The target was an NlpC/P60 domain-containing protein from Bacteroidota.

Target sequence: MGTSNNSDISIHNGITMNPVDRVKDKEAAKINPTEGNTLQKKYASMLGVLPNMLHNFSLYQFIDEWYGVRYRYGGTDKSGIDCSAFVQRLYEQVFGTDVVRTAFEQFQSVDLMKNINNLREGDLVFFRIHRKRISHVGIYLVNNFFVHASLSQGVMISNLNEDYWQRFFAGAGRVMHDNG

Starting minibinder sequence: MSEYEEILEVLPAKAKANPKMNVLPSPEELGVSEEEANKYLDVAQEIVKNPEEKAEQLKEVIEKAEKGEKLSEEEEILLELGKLMLEEVKEEEQ

A model of the two together, with the target as the first chain:
């Protein structure tokens, strides 16, 4: 998995260093009237972080474009999409990476994480809703939020701390790249 | 109380209390094609989106069934989803 340089922020005993607490001291306040800044503010509010913590503008442009697209079994586009195809579309468009088609295959293909406190933007989160097989997948964002195509509400952002998602959580992993 | 009466009691309350409920089994669990499963999903998504409206429609469907009138495919799906919701409530009370 590609990590940042040698200056990674460490996770200590399950407690994540939250960069939000430190941002106001490091930055000059600037007002950017662009649409990108509007999306940044919208999603920062939703995710409980400061806007300048959201660095990947194309990710949030993609999420905003797809938000609310309905779920369809076998769906691969905006007329209806399933959970693992949504991962494929996001990875292709935002990260330039091809990902395998099904949630179970995606689960098999990632570097499974032993400590979920190491979650980073882009990591896959997996769920076993019917108790037998990996049946749902989403993409981690920040602050325990993830984006996914949900069965009942379509593409949306949910939080790993909600009782429903805690109940079915089956693991998380990092998509592996051919070249770094 | 008939099975239909139980469904009528459960669905309005459950729809109001938990409108984001996800109860539909997977296509594999249903033993059907994705195309067939999407028909069930369409109705399930409408229940979550408009639970009071769908509860009222279910009351009408149940009345049709009790009169011996033939149900459309969509009406049969709505009734079957109502039964699944009732089963889920009973399991949660265990």
């Amino acid at each position: 998995m590609g990590t940042s340089n040698n200056s990674d922020i460490s996770i200590h005993n399950g407690i994540t260093m939250n960069p939000v607490d430190r941002v106001k001291d490091k930055e000059a306040a600037k007002i950017n009237p662009t649409e990108g800044n509007t999306l940044q503010k919208k999603y920062a509010s939703m995710l409980g972080v400061l806007p300048n913590m959201l660095h990947n503008f194309s990710l949030y442009q993609f999420i905003d474009e797809w938000y609310g697209v309905r779920y369809r079994y076998g769906g691969t586009d905006k007329s209806g999409i399933d959970c693992s195809a949504f991962v494929q579309r996001l990875y292709e468009q935002v990260f330039g990476t091809d990902v395998v088609r099904t949630a179970f295959e995606q689960f098999q293909s990632v570097d499974l994480m032993k400590n979920i406190n190491n979650l980073r933007e882009g990591d896959l989160v997996f769920f076993r809703i019917h108790r037998k097989r990996i049946s749902h997948v989403g993409i981690y964002l920040v602050n325990n939020f993830f984006v996914h195509a949900s069965l009942s509400q379509g593409v949306m952002i949910s939080n790993l701390n909600e009782d429903y998602w805690q109940r079915f959580f089956a693991g998380a992993g990092r998509v592996m790249h051919d070249n770094g | 109380m008939s099975e239909y009466e139980e469904i009528l009691e459960v669905l309005p309350a459950k729809a109001k209390a938990n409108p984001k409920m996800n109860v539909l089994p997977s296509p594999e669990e249903l033993g059907v094609s994705e195309e067939e499963a999407n028909k069930y999903l369409d109705v399930a998504q409408e229940i979550v989106k408009n639970p009071e409206e769908k509860a009222e429609q279910l009351k009408e469907v149940i009345e049709k069934a009790e009169k011996g009138e033939k149900l459309s495919e969509e009406e049969e799906i709505l009734l079957e989803l109502g039964k699944l919701m009732l089963e889920e409530v009973k399991e949660e009370e265990q």

Every structure and outcome here was predicted by a model, and none was confirmed by experiment.

## Mutant 1

We begin with three binder replacements: P to W at position 25, N to Y at 38 and D to Q at 42. Predicted affinity fell sharply, and the model could not place the binder reliably. Binder N38 had hydrogen-bonded to the backbone of target Y73, and binder D42 had formed a salt bridge with target R70. Losing either could have hurt, and the starting sequence remained the working design.

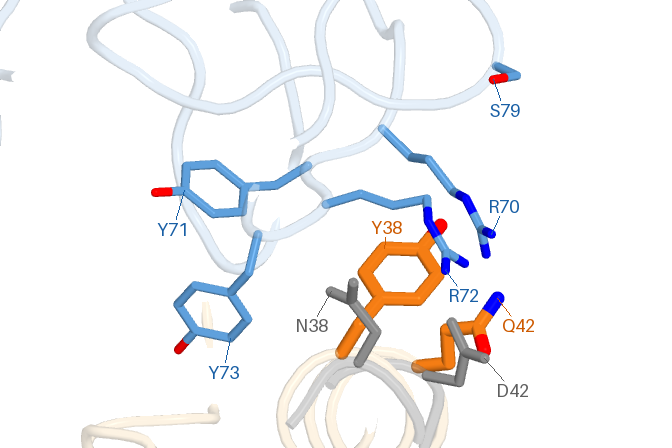
N to Y at 38 and D to Q at 42 near target R70, R72 and Y73, with old side chains gray, new ones orange and target residues blue. These views use one predicted model apiece and draw its polar contacts as dashes; the description keeps to bonds found in a majority of the models.

## Mutant 2

Next came N to H at position 22, L to V at 41 and Q to R at 45. This mutant was far more likely to bind, by the model, and became the working design.

In the binder's loop, N22 had only grazed the target. With the pose shifted, H22 hydrogen-bonded to target S150, paired backbones with L151 and nestled against M156, Y164 and W165. A histidine ring offers both polar atoms and a flat face, which plausibly suited this partly aromatic site. Alongside it, binder M21 gained backbone hydrogen bonds to target S152, and binder V23 reached target I129.

In the second helix, binder V41 kept leucine's partners, while R45 lost glutamine's hydrogen bond and sat near the like-charged target R70. Binder D42 also lost its salt bridge. Histidine therefore looked the likeliest contributor, though it was never tested alone.

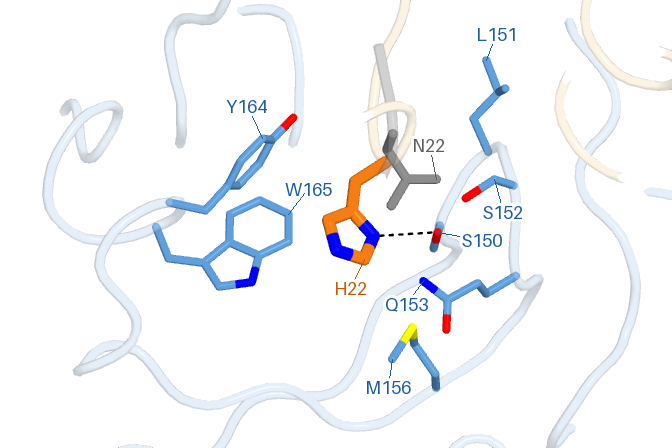
N to H at 22, among target S150, L151, M156, Y164 and W165.

## Mutant 3

With A to P at position 13, V to T at 23 and A to M at 44, predicted affinity fell. Binder V23 had rested against target I129, S135 and H136; threonine kept only I129 of these, adding a hydrogen bond to Y164. Binder M44 gained packing and P13 stayed clear of the target, so a polar group at 23 may have been a poor trade.

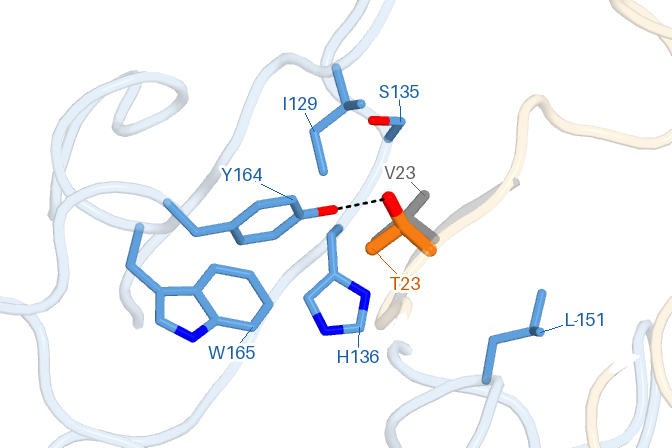
V to T at 23, beside target I129, S135, H136 and Y164.

## Mutant 4

V to I at position 10 and M to K at 21 made binding far less likely, by the model. No dependable complex emerged. Binder V10 had lain outside the interface, whereas M21 had held target S152 through its backbone. Lysine has the same backbone, so any harm was presumably indirect, perhaps through the loop's shape.

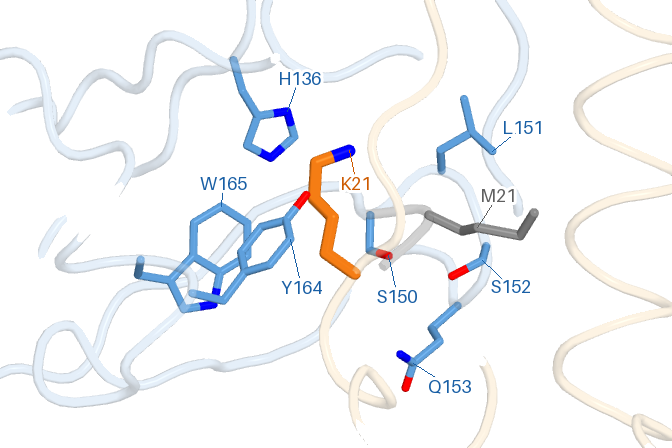
M to K at 21, near target S150, L151 and S152.

## Mutant 5

Here M to K at position 21 was paired with V to T at 23. Predicted affinity plunged, leaving the binder's placement uncertain. Both replacements made the loop more polar, which may have unsettled its fit along target S152 and I129.

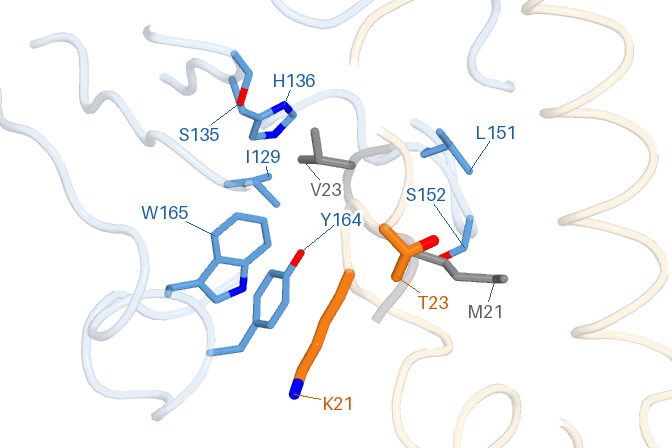
M to K at 21 and V to T at 23, near target I129, H136 and S152.

## Mutant 6

N to L at position 18 and E to A at 34 lowered predicted affinity. Binder position 18 made no lasting contact either way. In the second helix, E34 had leaned on target Y73, which the shorter alanine hardly reached. The binder's loop also lost hydrogen bonds to target S150 and S152, so the cost may have been spread out.

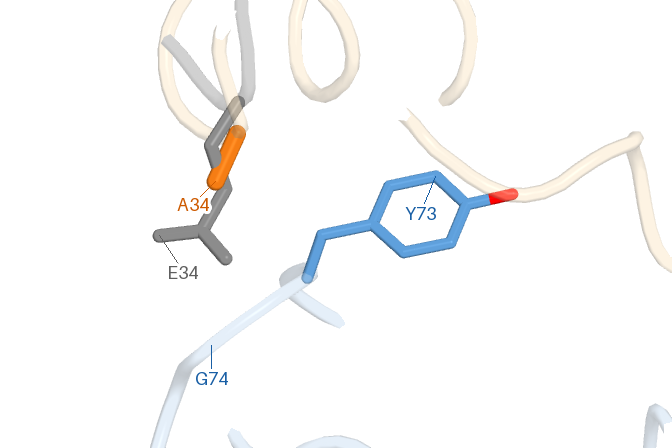
E to A at 34, beside target Y73 and G74.

## Mutant 7

N to L at position 18 returned with L to Y at 24, and predicted affinity dropped steeply. Like leucine, binder Y24 touched target L151 and made a backbone hydrogen bond to target Y73. Neighboring P25 lost contact with target H130, but that hardly explained so large a fall.

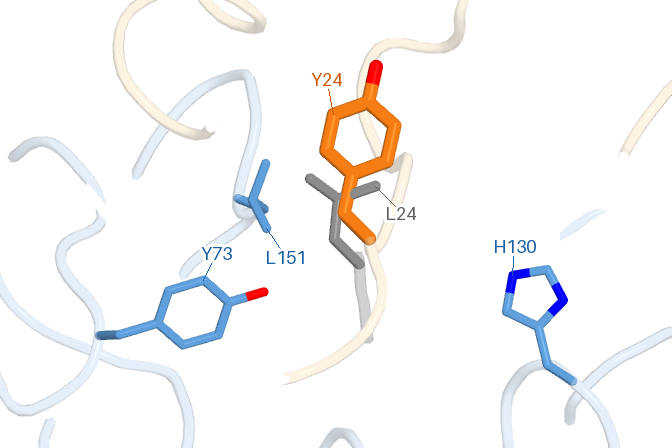
L to Y at 24, among target Y73, H130 and L151.

## Mutant 8

Now consider H to S at position 22 with N to M at 38. The model judged binding much less likely and found no convincing arrangement. Serine was probably too small to replace the binder's ring against target Y164 and W165, and methionine's side chain could not donate asparagine's hydrogen bond to the backbone of target Y73.

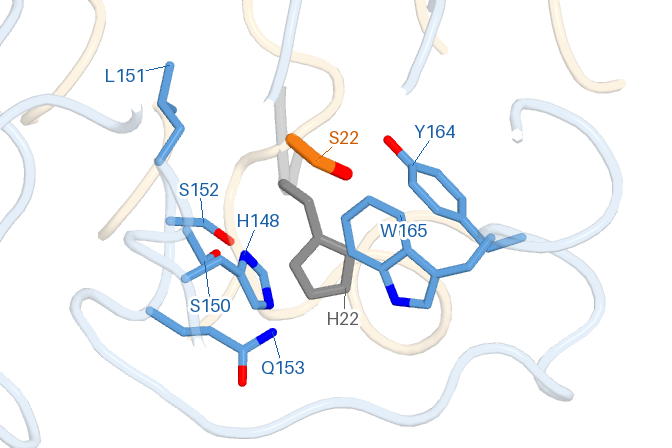
H to S at 22, near target S150, Y164 and W165.

## Mutant 9

The same sites changed again, H to I at position 22 and N to Y at 38. Predicted affinity fell a long way, with no trustworthy pose. Isoleucine offered bulk but no side-chain hydrogen bond for target S150, while tyrosine may have crowded target R72 and Y73. The two effects could not be separated.

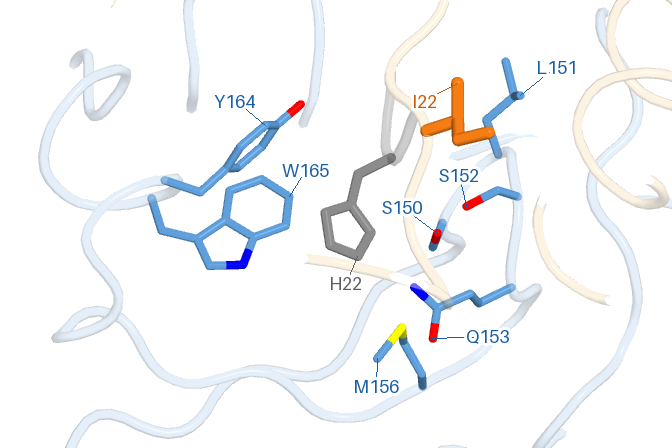
H to I at 22, near target S150, M156 and W165.

## Mutant 10

This mutant carried M to R at position 21, V to S at 23 and E to D at 91. It was far less likely to bind, by the model. Binder R21 lost the backbone pairing with target S152, S23 kept only target I129, and binder H22 let go of target S150. A new salt bridge from binder E29 to target R131 apparently could not compensate.

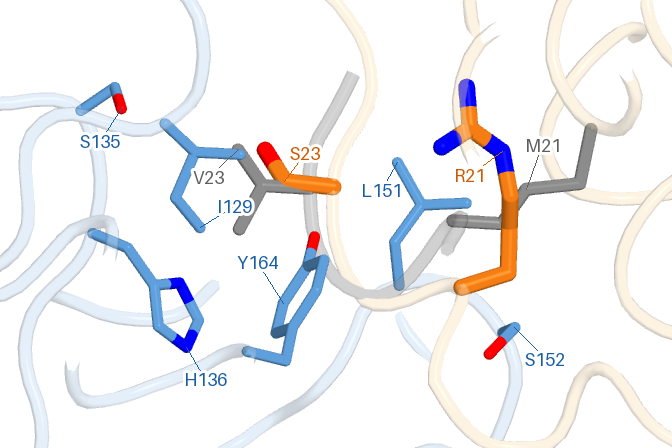
M to R at 21 and V to S at 23, near target I129, H136 and S152.

## Mutant 11

After K to T at position 20, E to K at 34 and E to Q at 91, predicted affinity declined. Binder K34 still lay against target Y73. Binder T20 gained contact with target S150, M156 and W165, but these were partners of binder H22, which lost its hydrogen bonds. The two loop residues may have competed for one site.

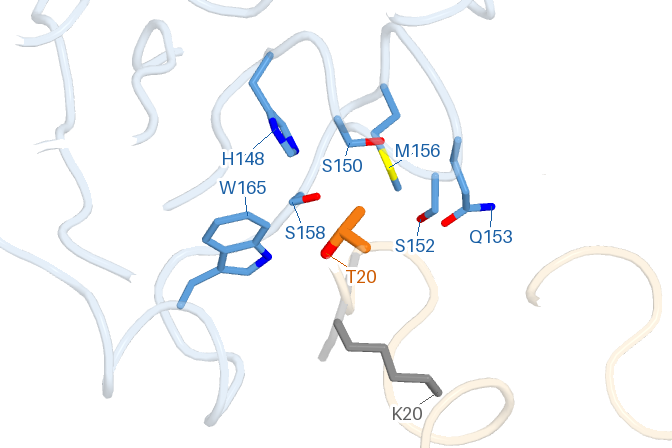
K to T at 20, beside target S150, M156 and W165.

## Mutant 12

K to W at position 20, A to M at 44 and E to N at 91 left the design less likely to bind, by the model. Where lysine had only skimmed the surface, tryptophan covered target M156, E162 and Y164. Yet binder M21 and H22 lost hydrogen bonds to target S152 and S150, again suggesting that extra packing disturbed the loop.

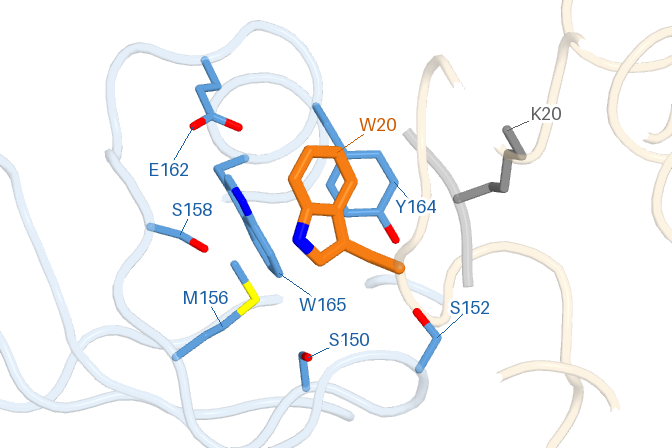
K to W at 20, beside target M156, E162 and Y164.

## Mutant 13

The binder's second helix took N to Y at position 38, A to E at 44 and V to T at 48. Predicted affinity fell heavily, and the model settled on no clear pose. Besides removing the amide that bonded to target Y73, this put a charge near the hydrophobic target L151, a possible second penalty.

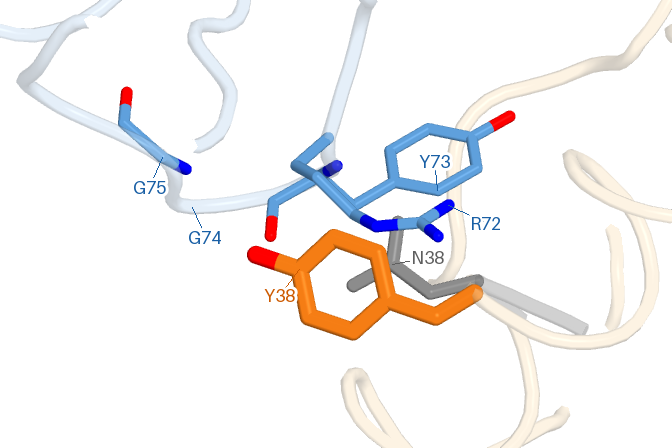
N to Y at 38, near target R72, Y73 and G74.

## Mutant 14

With P to L at position 19 and A to L at 44, predicted affinity went down. Binder L44 met target L151 and S152 more fully than alanine had, but binder R45 lost target S152 and binder P25 lost target H130. Position 19 had no steady partner, though removing proline may have loosened the loop.

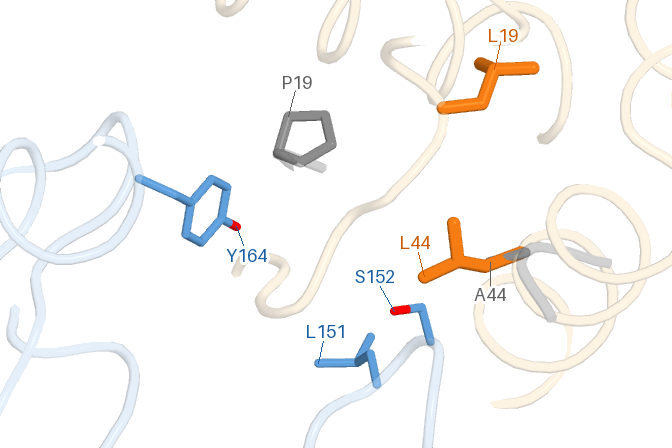
P to L at 19 and A to L at 44, with target L151, S152 and Y164.

## Mutant 15

Then came L to D at position 24, A to H at 37 and E to S at 92. Binding became much less likely, by the model, and the complex was poorly defined. Aspartate was probably a bad substitute for leucine against the greasy target L151, and histidine may not have fitted where binder A37 had met target Y73.

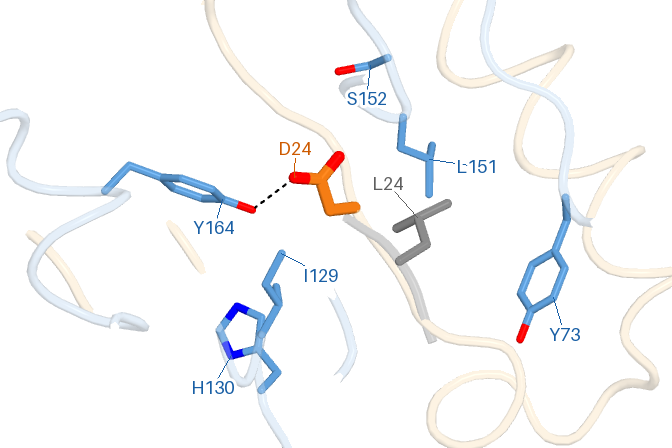
L to D at 24, among target Y73, H130 and L151.

## Mutant 16

In the binder's fourth helix, E to Q at position 91 and E to D at 92 reduced predicted affinity. Both glutamates had merely brushed the target, whereas Q91 hydrogen-bonded to target R167 and D92 formed a salt bridge with it. These added contacts did not explain the decline.

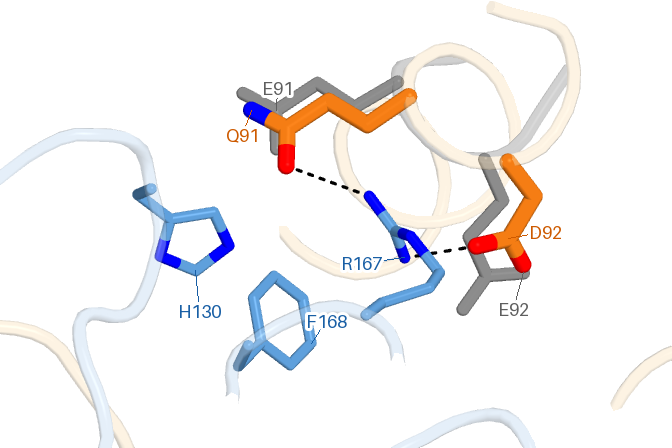
E to Q at 91 and E to D at 92, near target H130, R167 and F168.

## Mutant 17

A to P at position 13 was combined with E to Q at 92. Predicted affinity rose, and both entered the working design. Binder Q92 lay against target R167, which glutamate had scarcely reached. Binder P13, like alanine, made no steady contact, but might have stiffened the loop. Either replacement could have been responsible.

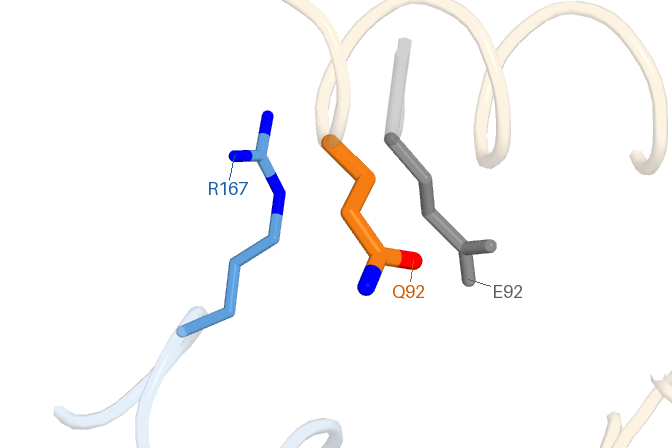
E to Q at 92, beside target R167.

## Mutant 18

On that background, K to E at position 16, M to K at 21 and V to T at 23 sent predicted affinity sharply down, with no reliable pose. Binder K16 had been away from the interface, so the likelier cause was the pair shared with mutant 5, beside target S152 and I129.

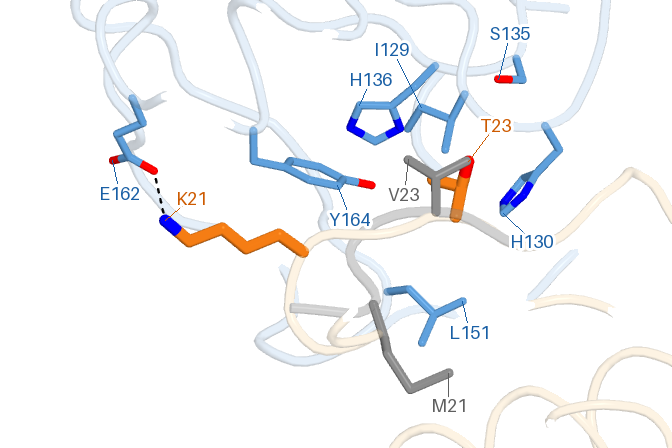
M to K at 21 and V to T at 23, near target I129, S135 and H136.

## What the predictions favored

The best design was mutant 17, with H22, V41 and R45 carried forward and P13 and Q92 added. It was far more likely to bind than the start, by the model, and its interface was confidently predicted.

Final sequence: MSEYEEILEVLPPKAKANPKMHVLPSPEELGVSEEEANKYVDVAREIVKNPEEKAEQLKEVIEKAEKGEKLSEEEEILLELGKLMLEEVKEQEQ

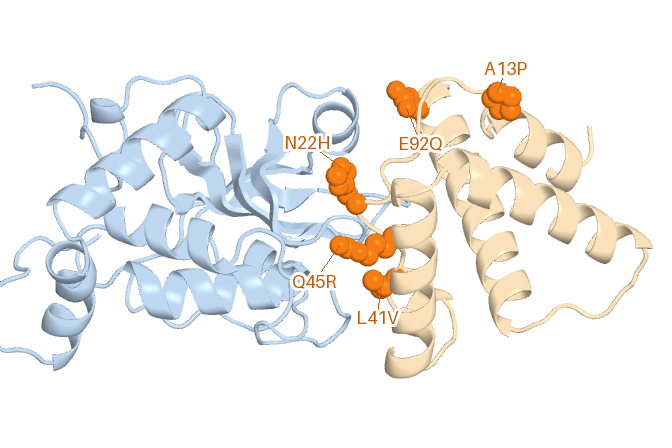
The whole final complex, with the target pale blue, the binder pale orange and side chains that differ from the start as orange spheres.

So what did this target want? The predictions favored a binder loop, positions 20 to 25, whose backbone hydrogen-bonded to target S152, L151 and Y73. Within it, they favored methionine at 21, a hydrogen-bonding ring at 22 for target S150, Y164 and W165, and aliphatic side chains at 23 and 24 for target I129 and L151.

Around target Y73, the favored binder offered P27, a long side chain at 34, a small one at 37, an amide at 38 and a hydrophobic one at 41. Binder E29 and D42 supplied negative charges for target R133 and R72, respectively, and the neutral binder Q92 rested on target R167.

The predictions disfavored mutants with positive charge at binder position 21, polar residues at 23, larger residues at 44, or replacements of K20, H22, L24, N38 or E91, although each came with other changes. Above all, new contacts did not raise predicted affinity when the loop's hydrogen bonds were lost along the way.